Scientist: The target is the archaeal large ribosomal subunit protein uL23.

Target sequence: MSQNQKDAGAEGSQDAAVKKKKEEARIQHPLTTEKAMRLMESENTLVFVVDKSSTKQAIKEAIEDLFSVKVAKVNTVRDAKGRKRAFVKFAPEVQAIDLATRLGMM

Starting minibinder: SRMKEKRTLKEVLRLMKEMTGTKDKKVQKRLEKKIQKLAKKLPEKKAIAVLIILSIIVYILEYQPDEEKARRAFEELFKLMEKVINN

The two are predicted to dock like this:
């Protein structure tokens, strides 16, 4: 779990609410299991943590070369801990769920 | 230099194997940070490839309860690292 170490959060009554949310996220962190499945199935998309300086084009090229697939689109967002996440949508001839299964992500 | 790049990538692979071979989360986190530092020495495309592979390893260590599936996935990722080294 250590890459996603929780902030130095307090253990008070707010901790009960934070702990419940973290427990749900831990099962499907950084994505819920339902959200991850929906991204793969209906949006043909996988999510990766990438370096803050990475451009969308560099991520696309790296993914295409690494997995020998065609990428249709890359979107990036920053998470609550400041890490950059890449949402990689694959071309229609590629099935994200098959790739995820091969990579042990399912 | 191409020789320095390969030496760095081979060290990354060695650390990834060590990282996946331990259940000690403090060791895993230390190795993850060390790999991130080494990736900064690489050309951008190879650094991104290393960090993508690392992110998948971290995901498997965190969310894949089936140890045999995890082991097979790590072997696939090590093959991808060999591809990066030899490219």
């Amino acid at each position: 779990m250590s890459q996603n170490q929780k902030d130095a959060g307090a253990e008070g009554s707010q901790d009960a609410a934070v702990k419940k949310k973290k427990e749900e996220a831990r099962i499907q962190h950084p994505l819920t299991t339902e959200k991850a499945m929906r991204l793969m199935e209906s949006e043909n998309t996988l999510v990766f943590v990438v370096d803050k300086s990475s451009t969308k084009q560099a991520i696309k090229e790296a993914i295409e070369d690494l997995f020998s697939v065609k990428v249709a689109k890359v979107n990036t967002v920053r998470d609550a801990k400041g890490r950059k996440r890449a949402f990689v949508k694959f071309a229609p001839e590629v099935q994200a769920i098959d790739l995820a299964t091969r990579l042990g992500m399912m | 230099s191409r020789m320095k790049e390969k030496r760095t990538l081979k060290e990354v692979l060695r650390l990834m194997k060590e990282m996946t071979g331990t259940k000690d989360k403090k060791v895993q986190k230390r190795l993850e940070k060390k790999i991130q530092k080494l990736a900064k020495k690489l050309p951008e495309k190879k650094a991104i490839a290393v960090l993508i592979i690392l992110s998948i390893i971290v995901y498997i260590l965190e969310y894949q309860p089936d140890e045999e599936k995890a082991r097979r996935a790590f072997e696939e990722l090590f093959k991808l690292m060999e591809k990066v080294i030899n490219n």

All structures and binding effects here are computed predictions, not laboratory measurements.

What does K29D+K69R do to the binder?

Colleague: Predicted affinity is essentially unchanged, so the starting design remains the parent sequence. Binder position 29, in helix 2, has no stable target contact with either charge. At 69, in helix 4, lysine and arginine both just graze target M106.

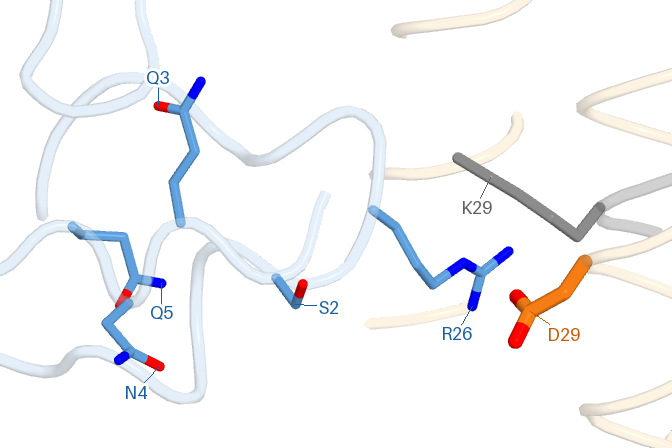
K29D near target Q3, N4 and R26, with the old side chain gray, the new one orange and target residues blue. These views use one predicted model apiece and draw its polar contacts as dashes; the description keeps to bonds found in a majority of the models.

Scientist: What about L51Y+I56L, in helix 3?

Colleague: Predicted affinity falls sharply. Binder L51 rests against target D51, and I56 against the hydrophobic target residues F48, L103 and M105. The mutant docks differently: its tyrosine reaches target I27 through P30 and F48, while its leucine only brushes target A96. Either mutation could be responsible.

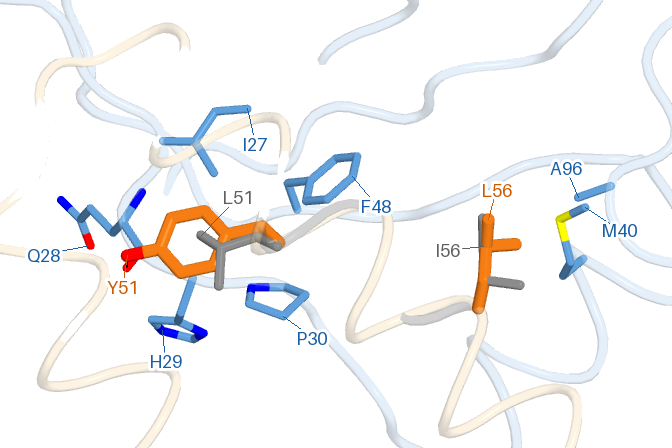
L51Y+I56L with target Q28, F48 and A96, the old binder overlaid on the new pose.

Scientist: And I56W+E76Q?

Colleague: It badly underperforms in silico. Tryptophan meets the same target residues as isoleucine, and binder position 76 skims target R102 either way. The large ring may fit poorly, but the contacts don't explain the drop.

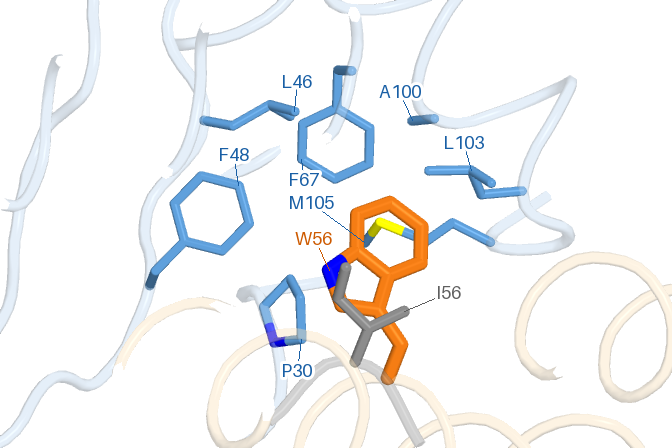
I56W among target F48, L103 and M105.

Scientist: How does E44D+I60M fare?

Colleague: It is expected to be a weaker binder. The shorter aspartate loses the glutamate's contact with target A58. Methionine presses more closely on target G104, but binder I56 leaves target F48, so lost packing may outweigh the gain.

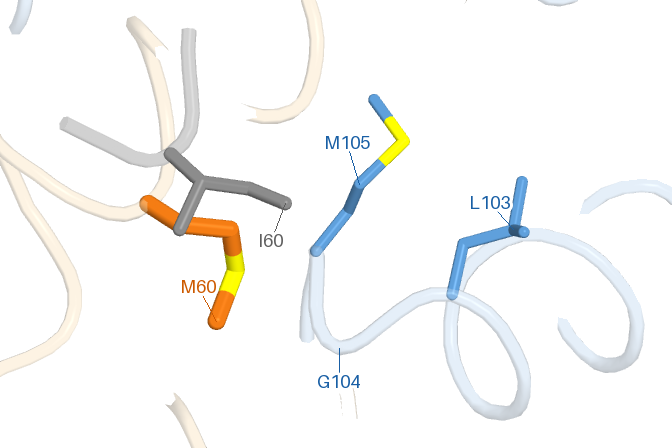
I60M beside target L103, G104 and M105.

Scientist: What happens with I52V+K83H?

Colleague: Predicted affinity rises, and this mutant becomes the parent sequence. The pose shifts, with valine keeping target F48, I63 and F67 and adding L66, while binder S55 gains target F48. Histidine forfeits the lysine's hydrogen bonds to target S68 and the backbone of D65 and L66. Perhaps the smaller valine seats helix 3 better, though its effect isn't isolated.

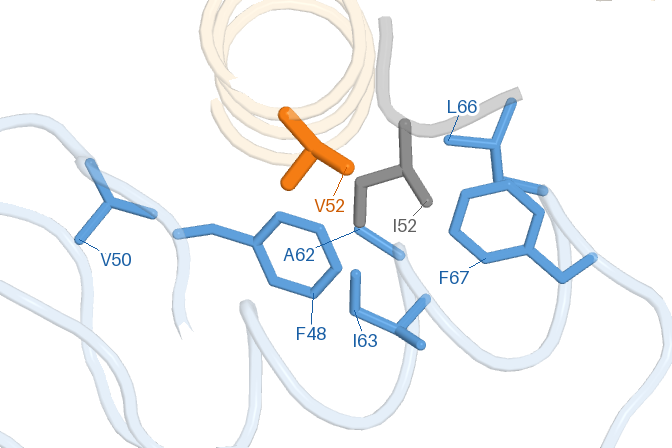
I52V among target F48, I63, L66 and F67.

Scientist: And A73G+H83K on top of that?

Colleague: It outperforms the parent sequence in silico and replaces it. Lysine recovers its hydrogen bonds, and glycine lightly touches target R102 as well as L103 and G104. The pose shifts again: binder Y63 hydrogen-bonds to target T32, and binder E76 forms a salt bridge with target R102. Removing alanine's methyl group may allow a closer approach, but the restored lysine could also contribute.

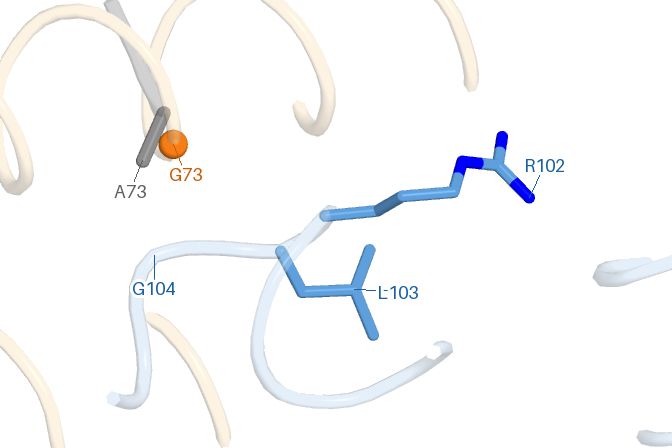
A73G beside target R102, L103 and G104.

Scientist: What does L51E+Y59F do?

Colleague: Predicted affinity holds steady, and the parent sequence stays. Glutamate keeps leucine's contacts with target V50 and D51, adding a hydrogen bond to the D51 backbone that repulsion between the acids may offset. Phenylalanine covers target A36 and M105 as tyrosine does, though binder Y63 loses its bond to target T32 and its packing against T33.

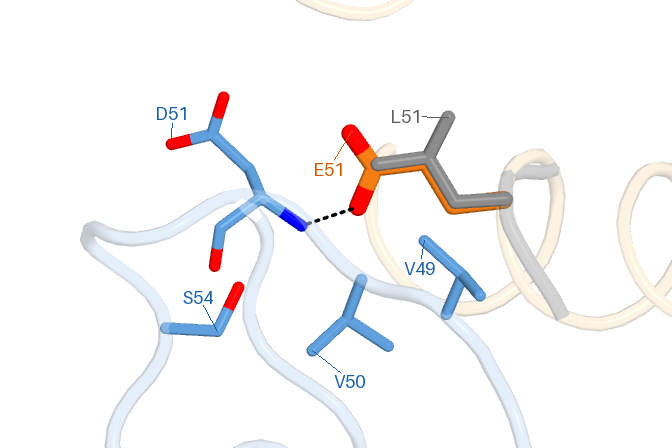
L51E next to target V50 and D51.

Scientist: How about V52R+I56Y?

Colleague: This is expected to be a far weaker binder. No reliable pose emerges, so the new contacts are unknown. Both original side chains sit in the hydrophobic patch around target F48, where burying a charge and a bulky ring is probably costly.

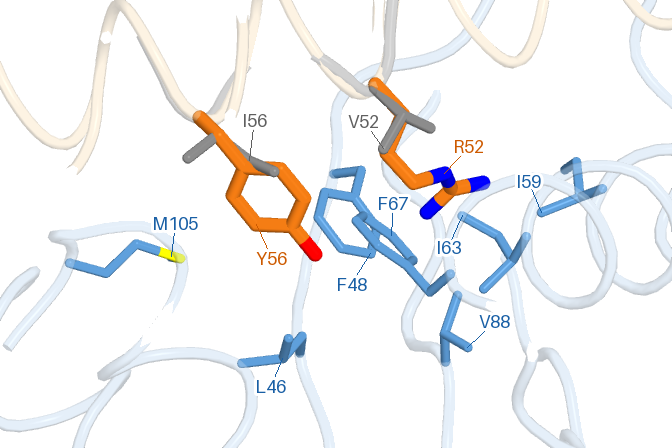
V52R+I56Y superimposed on the parent sequence's pose, near target F48, I63 and F67.

Scientist: And G73N+V84Y, in helix 4?

Colleague: Predicted affinity falls steeply. Asparagine presses against target L103 and G104, which glycine only skims. Tyrosine leans on target L66 more than valine does and hydrogen-bonds to target D65. However, binder K45 loses its salt bridge to target D65, and binder S55 loses target F48 and V49. The added bulk may unseat helix 3.

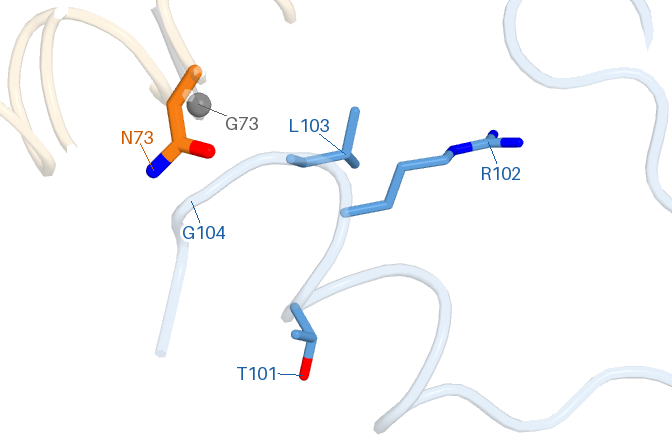
G73N beside target L103 and G104.

Scientist: What comes of E32P+E76V?

Colleague: It performs about the same in silico and isn't kept. Binder position 32 has no lasting target contact before or after. Valine trades the salt bridge with target R102 for glancing contacts with R102 and L103, while binder Y63 gains target H29. That bridge appears dispensable.

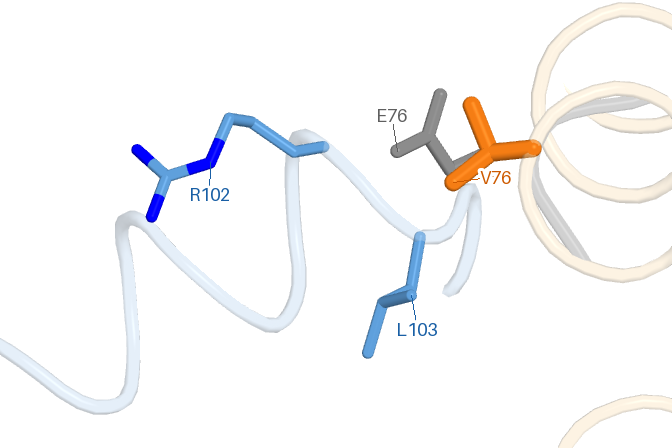
E76V near target R102 and L103.

Scientist: What about E44Q+I48F?

Colleague: The mutant underperforms by a wide margin in silico. Binder I48 nestles among target S54, A58, I59 and A62, whereas phenylalanine retains only S54 and A58, suggesting the ring cannot settle as deeply. Glutamine loosens the contact with target A58, and binder K45, L51 and Y59 also lose some packing.

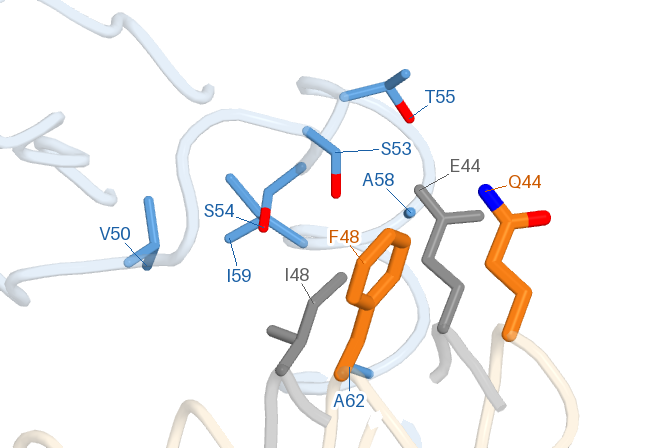
E44Q+I48F with target S54, A58, I59 and A62.

Scientist: And L80I+V84M?

Colleague: Expected binding is comparable, so the parent sequence stands. Isoleucine lies against target L66 and F67 just as leucine does, and methionine, like valine, hardly reaches target L66. This edge seems to tolerate modest hydrophobic swaps.

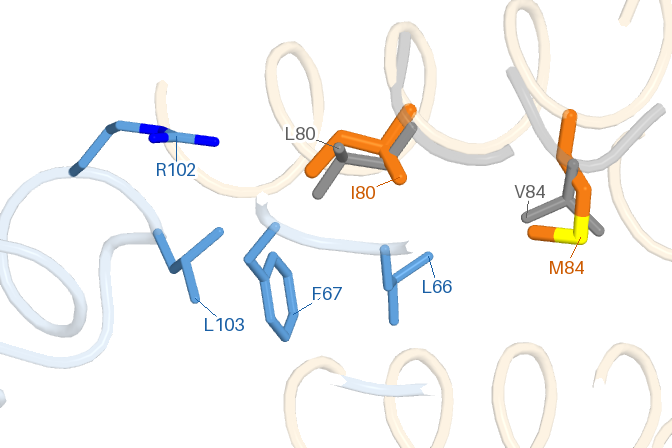
L80I+V84M near target L66 and F67.

Scientist: How does Y63F+K83R compare?

Colleague: It roughly matches the parent sequence in silico and isn't adopted. Lacking the hydroxyl, phenylalanine loses the hydrogen bond to target T32 and rests on target H29 and T33. Arginine keeps only the bond to the target L66 backbone. The lost bonds apparently add little.

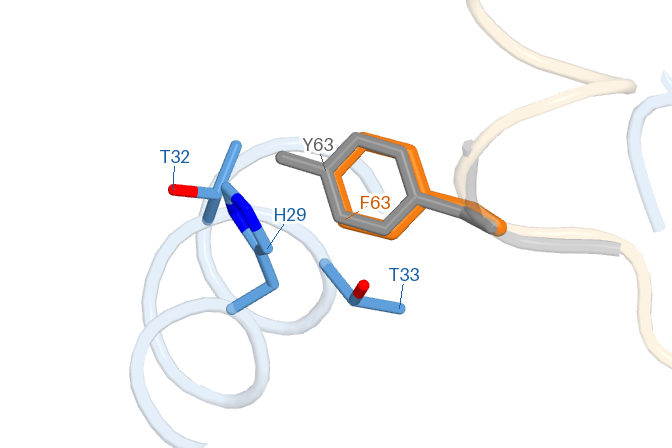
Y63F beside target H29, T32 and T33.

Scientist: What does K69W+K83M give?

Colleague: Predicted affinity hardly moves, and neither mutation is retained. Tryptophan, like lysine, just brushes target G104 and M106. Methionine replaces the hydrogen bonds of binder K83 with packing against target L66, which may compensate.

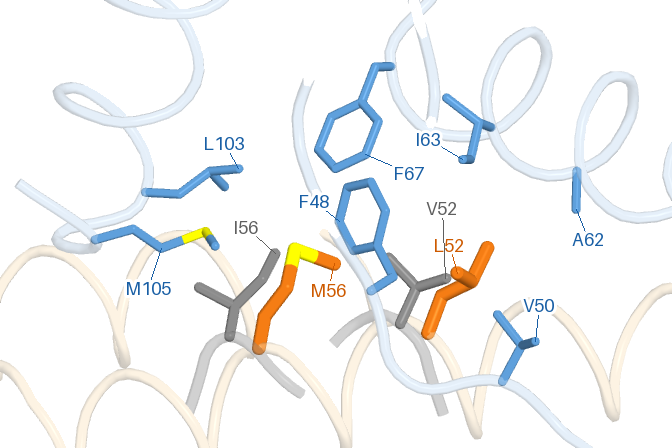
V52L+I56M among target F48, I63, F67 and M105.

Scientist: And how does the pair V52L+I56M do?

Colleague: It is expected to be a much weaker binder. Leucine keeps target F48 and I63 but loses L66 and F67, while methionine exchanges target L103 for F67. Binder E44, I48 and A49 lose packing too. Both replacements are hydrophobic, so shape probably matters, with the beta-branched valine and isoleucine fitting better.

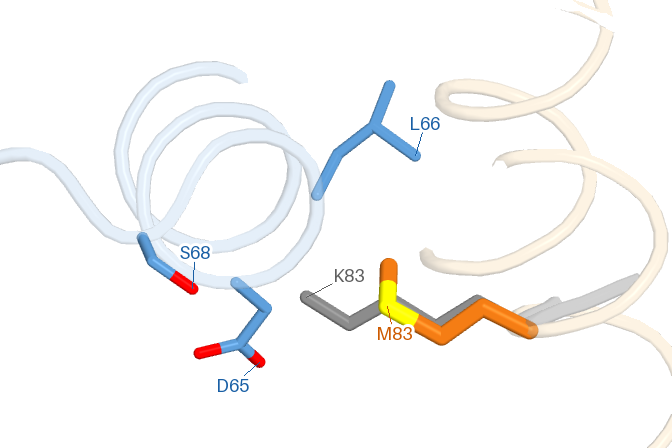
K83M beside target D65, L66 and S68.

Scientist: And K29T+K45A?

Colleague: Predicted affinity stays level, leaving the parent sequence in place. Binder position 29 still makes no stable contact. Alanine gives up lysine's salt bridge with target D65 and merely grazes target A62, suggesting this charge pair is also optional.

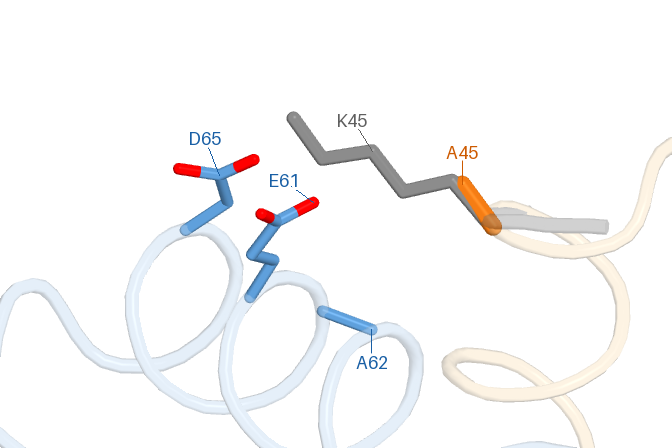
K45A near target E61, A62 and D65.

Scientist: Which design is best overall?

Colleague: The one carrying I52V+A73G, with K83 restored. It is expected to be a far stronger binder than the start, and its interface is confidently predicted.

Final sequence: SRMKEKRTLKEVLRLMKEMTGTKDKKVQKRLEKKIQKLAKKLPEKKAIAVLVILSIIVYILEYQPDEEKARRGFEELFKLMEKVINN

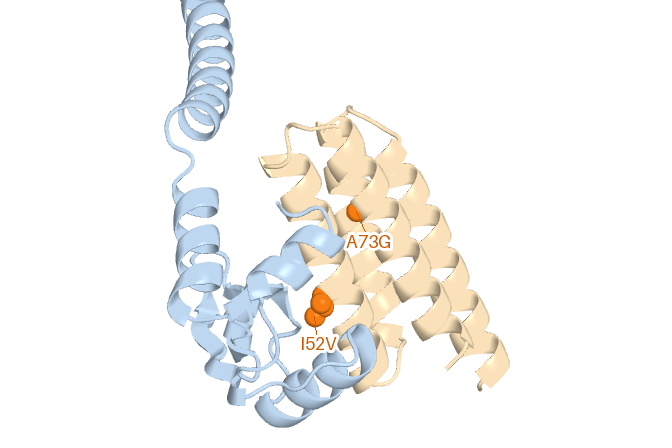
The final complex, with the target pale blue, the binder pale orange and side chains that differ from the start as orange spheres.

Scientist: So what does this target want from a binder?

Colleague: The predictions favor a closely fitting helix 3 with beta-branched hydrophobic side chains: isoleucine at 48 against target A58, I59 and A62, valine at 52 against target F48, I63, L66 and F67, and isoleucine at 56 against target F48, L103 and M105. Around that core, binder positions 59 and 63 accept tyrosine or phenylalanine, and 80 accepts leucine or isoleucine. The best design has glycine at 73 and lysine at 83, although arginine and methionine are tolerated at 83. The salt bridges from binder K45 and E76 appear optional.

The predictions disfavor mutants with large rings at 48 or 56, charge at 52, reshaped side chains at 52 and 56 together, or added bulk at 73 and 84 together. Because the mutations come in pairs, these individual preferences remain inferences.